Fitting a minibinder to a strand edge of a Rhodobium UspA domain

The edge of a beta sheet poses a double chemical problem. Its backbone offers hydrogen bonds to a partner strand, while the side chains around it mix oily surface with charged and polar groups that are costly to strip of water. Here the edge belongs to a UspA domain-containing protein from Rhodobium, and the partner is a 70-residue minibinder.

Target sequence: MTKTILIPVDISQIDAAKAALRFARQTLNLGEAHCVLLNVMPQIPAYITAELPGELVGQTRDDTANSLSSLAMGEGLRDFKTVVRDGHAGREILDVASKLKPDLILMSSHDPGLADYFLGSVAAYVVRHAHTSVLIVREPAK

Starting binder sequence: EKYKVDFISKGKTKSEALKIAKSFFSSEFKILRAEPIYLDDDDDDDDDDDDYDYNYKKIAYVFEFEIDSN

This is the structural model for those sequences.
């Protein structure tokens, strides 16, 4: 039976995203898993990332999906899908999980332990409200 | 390379939660800690069908693992 792993990815923190995907490839049984990479974009105008070409604002979703694909392929994943949403990160992750019904939500965190998961971070919000098992990869110390 | 990860699973016994976590790992791992925690649901007016098992849904088992990469 093929397992489904939902992987929320914050492309504004590319090093954390790479760490989570590398962890998944190196330590998880991906030969029996289908990965769904999810990015949640801010709902307000995304002009912060488009300093020069205004016309790229309308293609931000496609660029985000392409960035997720490139990231996944660069880390060696082959059986994956990309999903782009906009809104509140925690709520959108939960909404996707309620519909996708993955076997696992895989996230990364800078937090040193479980106590910080309840202090308003996206990971803490997901842990608090999700019915799906959650795996949180702690980033290596810098 | 060693990773530290936390695994959280709601509504499971310790043994069930561990079995689920192990089903995902292909690498050697070490259990550093395992304990129950309470998780509050901030949606306080939701009176739907979870009355009898409500406390079990708010209780999760948390495992801290150390996992070696290949």
């Amino acid at each position: 039976m093929t397992k489904t792993i939902l992987i929320p990815v914050d492309i504004s923190q590319i090093d954390a995203a790479k760490a989570a995907l590398r962890f998944a490839r190196q330590t998880l049984n991906l030969g029996e898993a289908h990965c769904v990479l999810l990015n949640v974009m801010p709902q307000i105008p995304a002009y912060i990332t488009a300093e020069l070409p205004g016309e790229l604002v309308g293609q931000t979703r496609d660029d985000t999906a392409n960035s997720l694909s490139s990231l996944a392929m660069g880390e060696g994943l082959r059986d994956f899908k990309t999903v782009v949403r906009d809104g509140h990160a925690g709520r959108e992750i939960l909404d996707v999980a309620s519909k996708l019904k993955p076997d696992l939500i895989l996230m990364s965190s800078h937090d040193p332990g479980l106590a910080d998961y309840f202090l308003g971070s996206v990971a803490a919000y997901v842990v608090r409200h999700a019915h799906t098992s959650v795996l949180i990869v702690r980033e290596p110390a810098k | 390379e060693k990773y530290k990860v936390d695994f959280i699973s709601k509504g499971k016994t310790k043994s069930e939660a561990l079995k689920i976590a192990k089903s995902f790992f292909s690498s050697e791992f070490k259990i550093l800690r395992a304990e129950p925690i309470y998780l509050d649901d901030d949606d306080d007016d939701d009176d739907d069908d979870d009355d009898y098992d409500y406390n079990y849904k708010k209780i999760a088992y948390v495992f801290e693992f150390e996992i070696d990469s290949n």

Every structure and outcome here comes from computation, and none from an assay.

The binder's first strand pairs with the target backbone at V134, I136 and R138. Binder Y3 and I67 lie against the target helix at F23 and T27, and binder residues 24 to 27 meet the end of that helix. Below, residues belong to the binder unless labelled as the target's. Each candidate is built on the baseline, the best design so far, and its substitutions are kept only if it outranks that baseline.

The first candidate, K4E with I67H, appears strongly detrimental to predicted binding. On the first strand, E4 keeps the backbone hydrogen bond with target R138 and adds a salt bridge. On the third strand, however, H67 loses the packing that isoleucine had against target F23 and T27. That hydrophobic loss may outweigh the new charge pair, though the two effects are not separated.

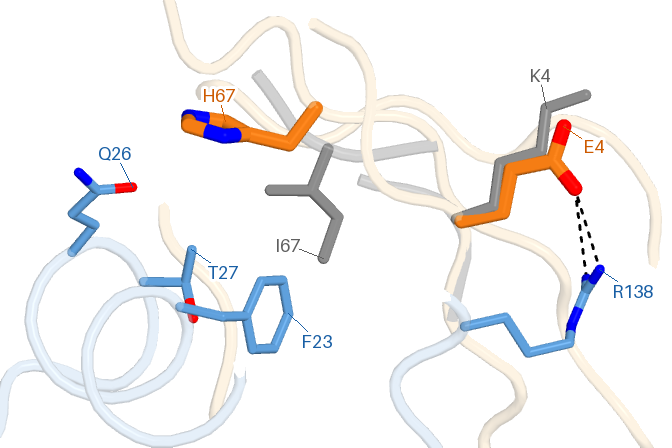
K4E and I67H near target F23, T27 and R138, with old side chains gray, new ones orange and target residues blue. These views use one predicted model apiece and draw its polar contacts as dashes; the text goes by what most predictions agree on, which may be fewer bonds.

Predicted affinity after V5Y, D6Y and S26A stands level with the baseline. Y5 keeps valine's packing and adds a hydrogen bond to target T27. Y6 trades a salt bridge with target R138 for broader packing, while A26 gives up serine's side-chain hydrogen bonds in the loop. Gains and losses plausibly cancel.

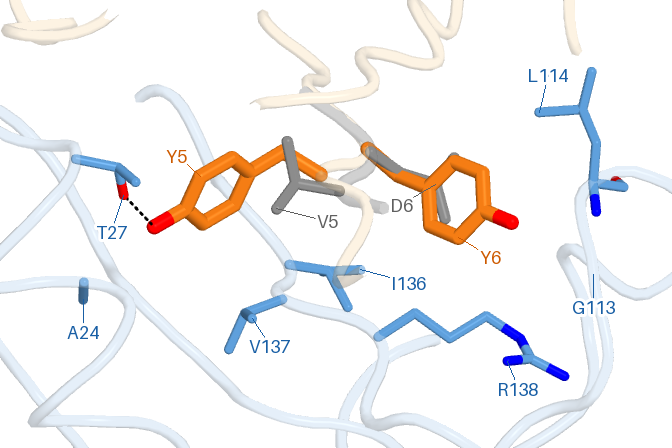
V5Y and D6Y with target T27, L114, I136 and R138.

The K4L and L39M variant is expected to bind about as tightly as the baseline. L4 rests against target R138 and preserves the backbone hydrogen bond, which does not require lysine. Position 39, on the second strand, only grazes the target with either side chain.

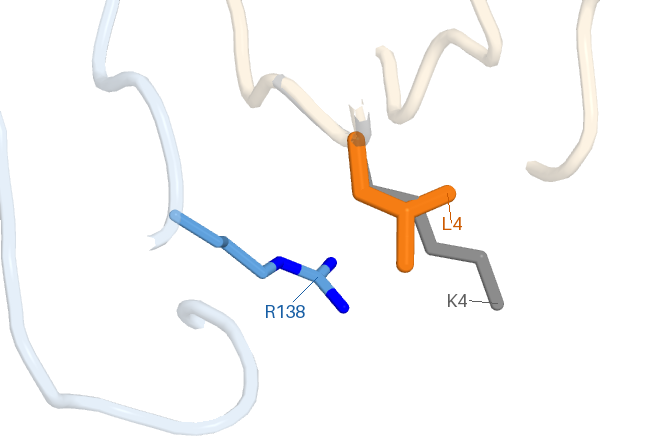
K4L beside target R138.

Modelled binding after F24L, L39V and D41N remains comparable. In the binder helix, L24 loses target D103 but still meets target K3 and L104, so a smaller hydrophobic residue seems adequate. Positions 39 and 41 have little contact before or after.

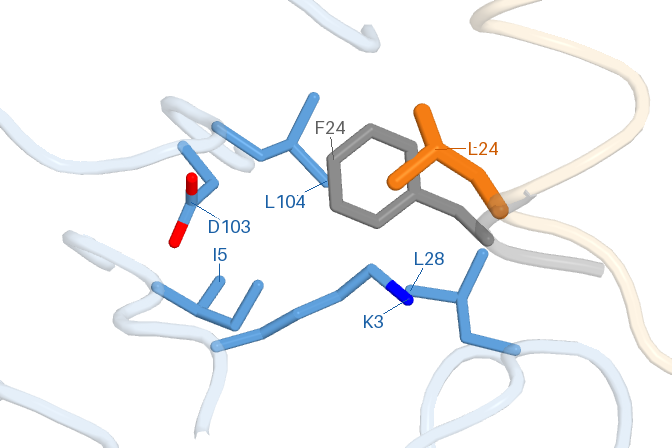
F24L among target K3, D103 and L104.

Set against the baseline, the F7L, S26E and D42Y variant is indistinguishable in computed binding. L7 retains target L135 but no longer reaches target L104 or S133. E26 keeps its backbone bond with target T27, and Y42 merely brushes target R128. The surviving contacts may be the ones that matter most.

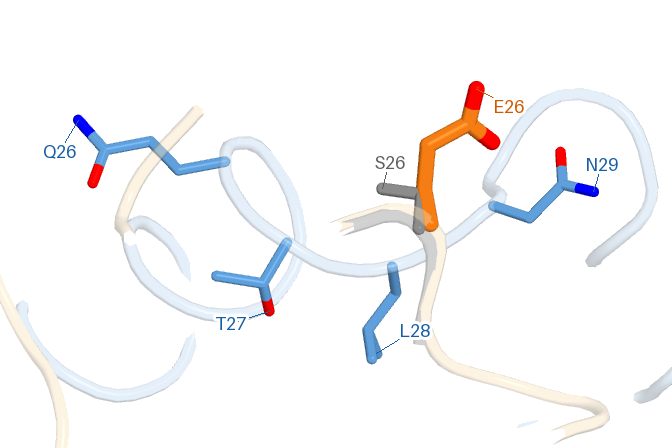
S26E alongside target Q26, T27, L28 and N29.

E1V with S9Q appears inconsequential for predicted binding. At the chain's start, V1 settles against target P140. Q9 hydrogen-bonds to target S133 just as serine does, suggesting that either polar side chain can serve there.

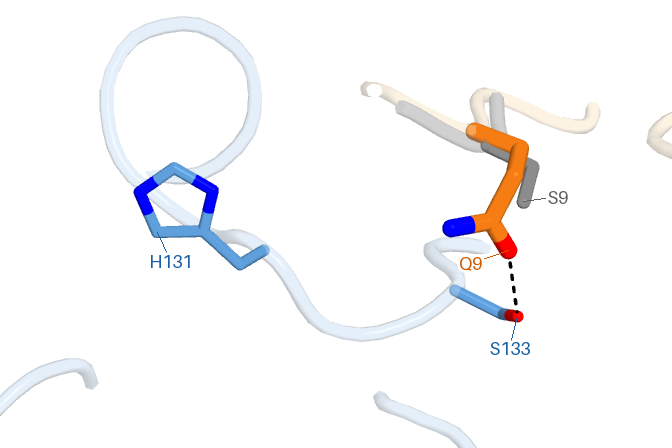
S9Q near target H131 and S133.

Predicted affinity after S27V and S69A stands above that of the baseline. In the loop, V27 gives up a hydrogen bond to the backbone of target Q26 but stays against target T27. On the third strand, A69 still touches target Q26. Nearby, F25 gains target F23 and T27, while I67 loses the latter. Replacing two hydroxyl-bearing side chains with nonpolar ones may help this region settle onto the helix. Both substitutions enter the baseline and share the credit.

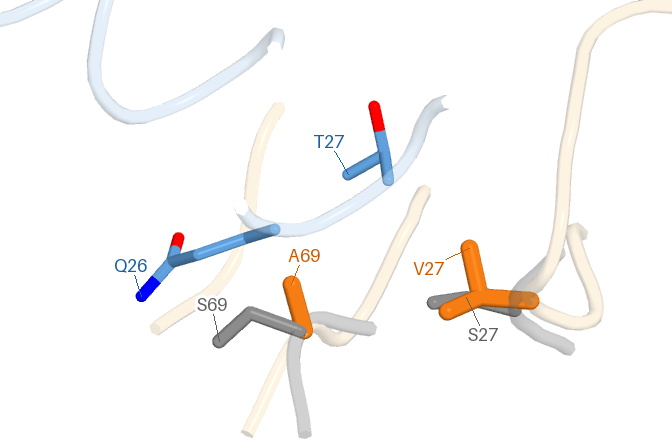
S27V and S69A beside target Q26 and T27.

The I20Q and F25D variant is expected to bind far less tightly than this new baseline. F25 covers target F23, T27, L28 and L135, whereas aspartate scarcely reaches the patch. Exchanging a ring for a charge beside largely oily surface is a likely cause, although Q20, in the binder helix at the interface's margin, may contribute.

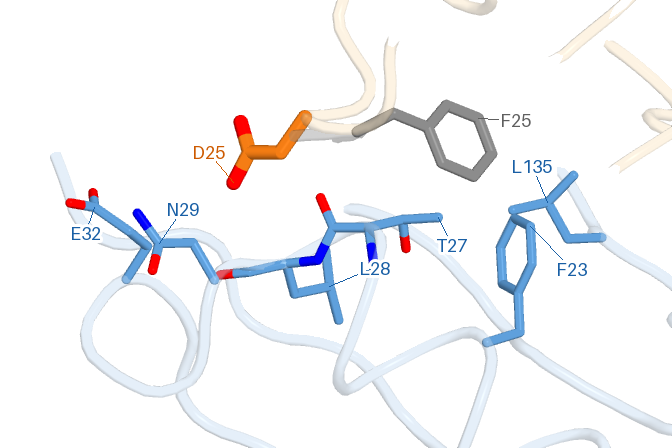
F25D with target F23, T27, L28 and L135.

Modelled binding after K10M, D43S and I67V remains comparable. Methionine cannot reproduce lysine's hydrogen bonds to the backbone of target V127, R128 and A130, and lies against target H131 and T132 instead. New contacts, including a salt bridge from D40 to target R128, may compensate. V67 preserves hydrophobic contact with the target helix, and position 43 stays clear of the interface.

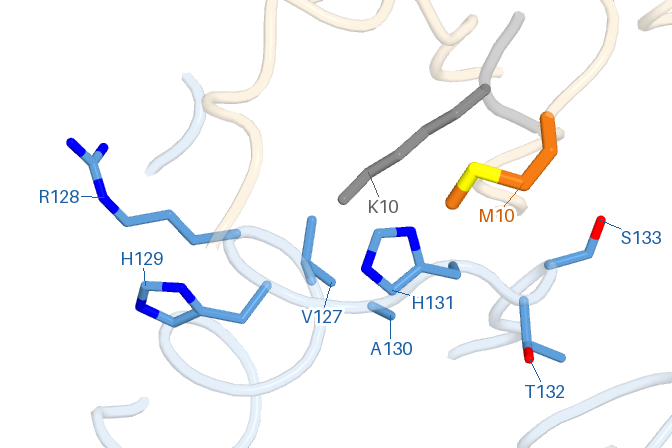
K10M along the target segment from V127 to S133.

Compared with the baseline, the V5W, K10T and L39W variant is greatly inferior in computed binding. W5 meets the same target residues as valine, T10 exchanges lysine's hydrogen bonds for contacts with target T132 and S133, and W39 reaches target V127 and R128. Elsewhere, Y3 and S9 lose hydrogen bonds and F25 leaves target F23. The added bulk may disturb the fit, but no single substitution can be blamed, and tyrosine at position 5 is tolerated in an earlier candidate.

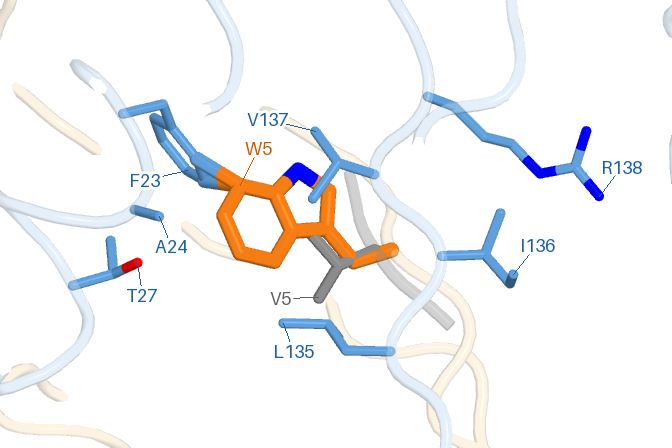
V5W among target F23, L135 and V137.

The combination E1S, Y3W and Y61W appears beneficial to predicted binding. Y3 lies against target F23 and Q26. The larger W3 spans target A19, R22, F23, V137 and P140 while still hydrogen-bonding to target Q26. An indole suits this spot, offering a broad face between helix and strand along with a hydrogen-bond donor. S1 hardly meets the target and W61 has no lasting contact, so W3 is the likeliest contributor, though it is not tested alone. All three are carried forward.

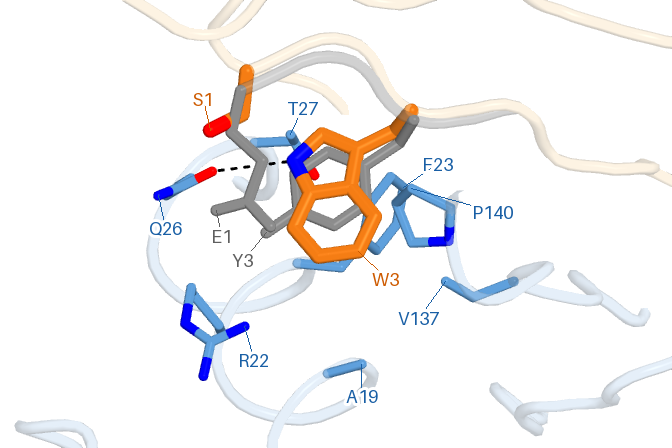
Y3W and E1S with target A19, R22, F23, Q26, V137 and P140.

Predicted affinity after E28P, K58R and E64P stands far below the updated baseline. R58 gains a hydrogen bond to target H131, but P64 loses both packing and a salt bridge with target R138. Proline also lacks a backbone NH and restricts the chain, so it may distort the third strand at 64 or the loop at 28, which has no stable target contact.

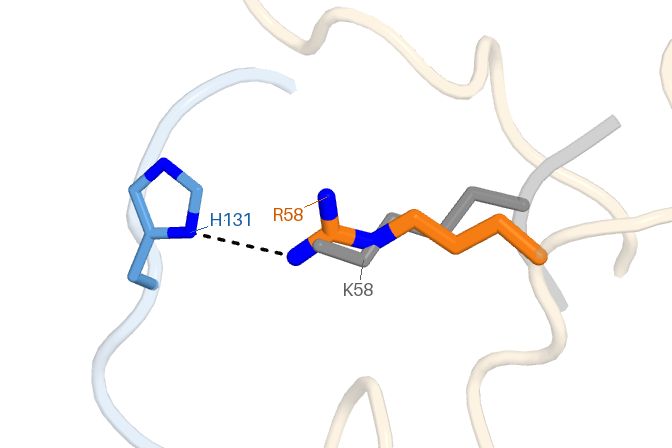
K58R beside target H131.

The Y52L and K58R variant is expected to bind as tightly as the baseline. Neither position holds a persistent target contact before or after. Because K58R is tolerated here, the prolines become the more probable cause of the previous decline.

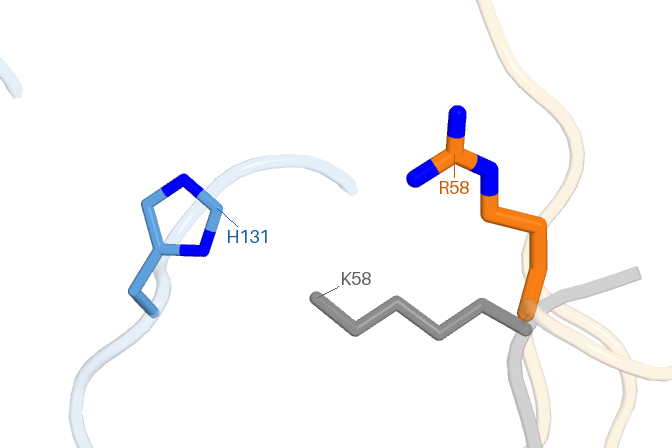
K58R and target H131.

Modelled binding after W3I, K4E and R33F deteriorates. Of tryptophan's partners, I3 keeps only target F23, and F25 also slips off target F23 and T27. E4 forms no salt bridge this time, and F33 sits away from the interface. The result supports a large ring at position 3, although K4E, present in both this and the first candidate, may carry its own cost.

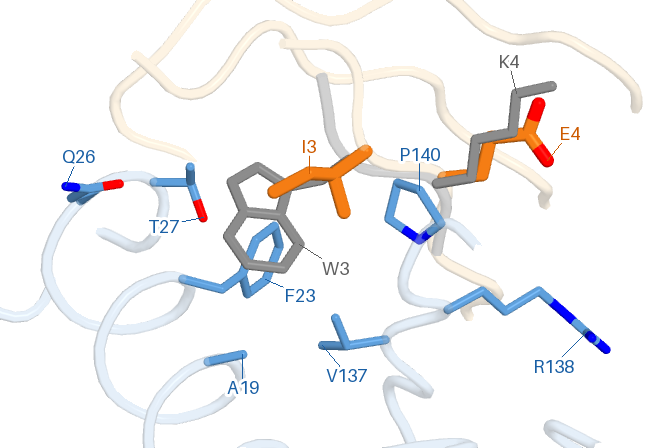
W3I and K4E with target A19, F23, Q26, V137 and R138.

Set against the baseline, the R33A and D50E variant is indistinguishable in computed binding. Shortening R33 on the second strand removes only a glancing contact with target A115, and loop position 50 does not engage the target as either acid.

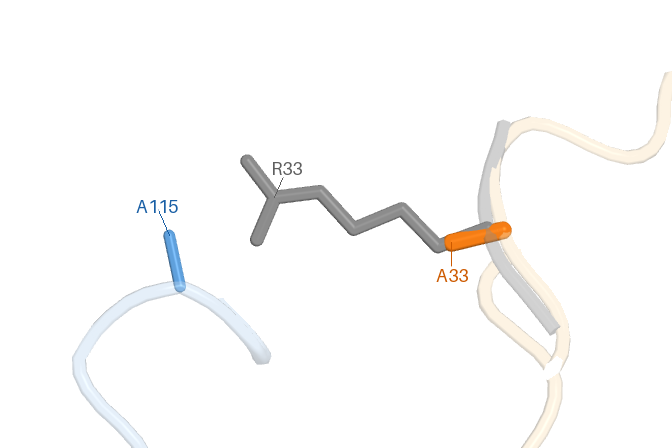
R33A near target A115.

Together, K2I, F25L and K58R appear inconsequential for predicted binding. L25 keeps only target T27, while I2 and R58 make no stable contact. The lost packing would suggest a penalty, so the contacts explain this poorly. Staying nonpolar at 25 may suffice, helped by new contacts from I8 to target I136 and from F24 to target I5.

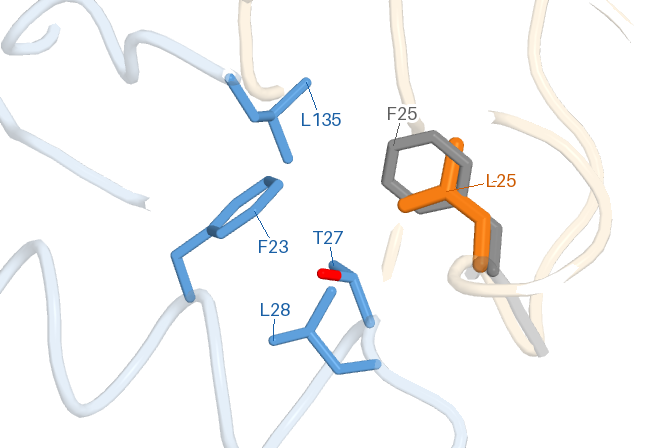
F25L with target F23, T27, L28 and L135.

Predicted affinity after I20K, F25Y and V62H stands far below the baseline. Y25 loses target F23 and L135, but so does the tolerated leucine, so the added hydroxyl or the other substitutions may be responsible. K20 and H62 have little or no target contact and could instead unsettle the binder's fold. As with I20Q and F25D, positions 3 and 9 lose their hydrogen bonds, and the roles of 20 and 25 remain entangled.

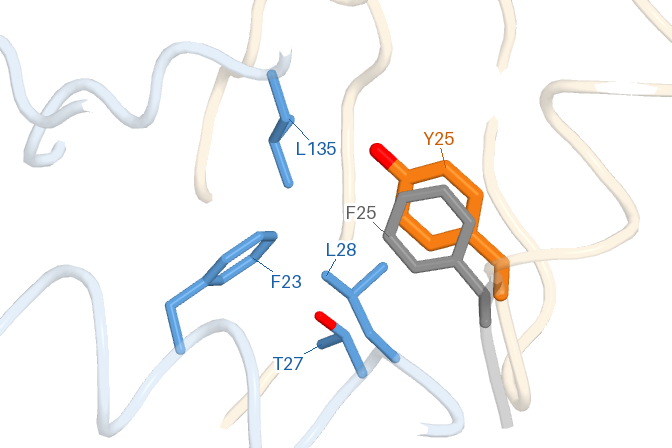
F25Y with target F23, T27, L28 and L135.

The V5F and S26F variant is expected to bind less tightly than the baseline. F5 loses target V137. F26 lies against target L28 and N29 but forfeits the hydrogen bonds to target T27, including the backbone bond that the tolerated alanine and glutamate both preserve. V27 also leaves target T27, which suggests a displaced loop.

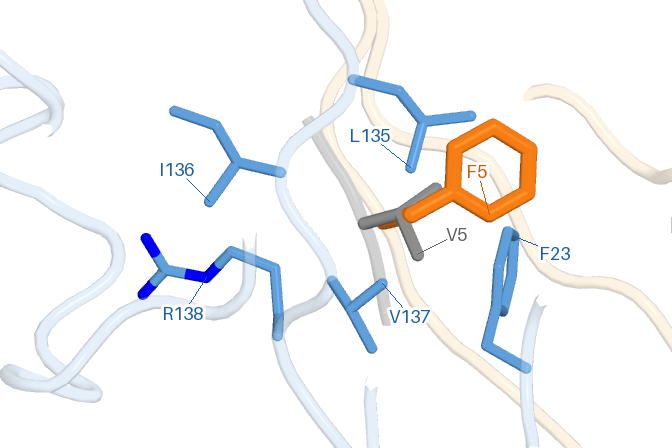
V5F among target F23, L135 and V137.

The best design overall carries E1S, Y3W, S27V, Y61W and S69A. Its predicted binding is far better than that of the starting binder, and its interface is modelled with confidence.

Final binder sequence: SKWKVDFISKGKTKSEALKIAKSFFSVEFKILRAEPIYLDDDDDDDDDDDDYDYNYKKIAWVFEFEIDAN

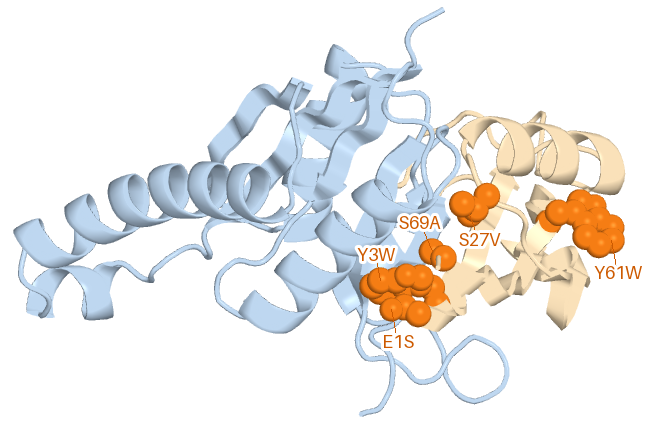
The final complex, with the target pale blue, the binder pale orange and side chains that differ from the start as orange spheres.

The predictions favor a binder whose backbone at positions 4, 6 and 8 pairs with target R138, I136 and V134, and whose hydrophobic side chains cover the surface between that strand and the helix. This means tryptophan at 3, compact valine at 5, phenylalanine or leucine at 7, 24 and 25, and aliphatic residues at 27, 67 and 69. Around this core, D6 and E64 pair with target R138, S9 bonds to target S133, K10 reaches the backbone near target R128, and S26 holds the loop to target T27. Several of these polar side chains can be exchanged without evident cost.

With the caution that every substitution is judged alongside others, the predictions disfavor shrinking position 3, adding polarity at 20 and 25 or at 67, and introducing proline at 28 and 64. Glutamate at 4, tryptophan or phenylalanine at 5, and phenylalanine at 26 also occur only in candidates predicted to bind more weakly.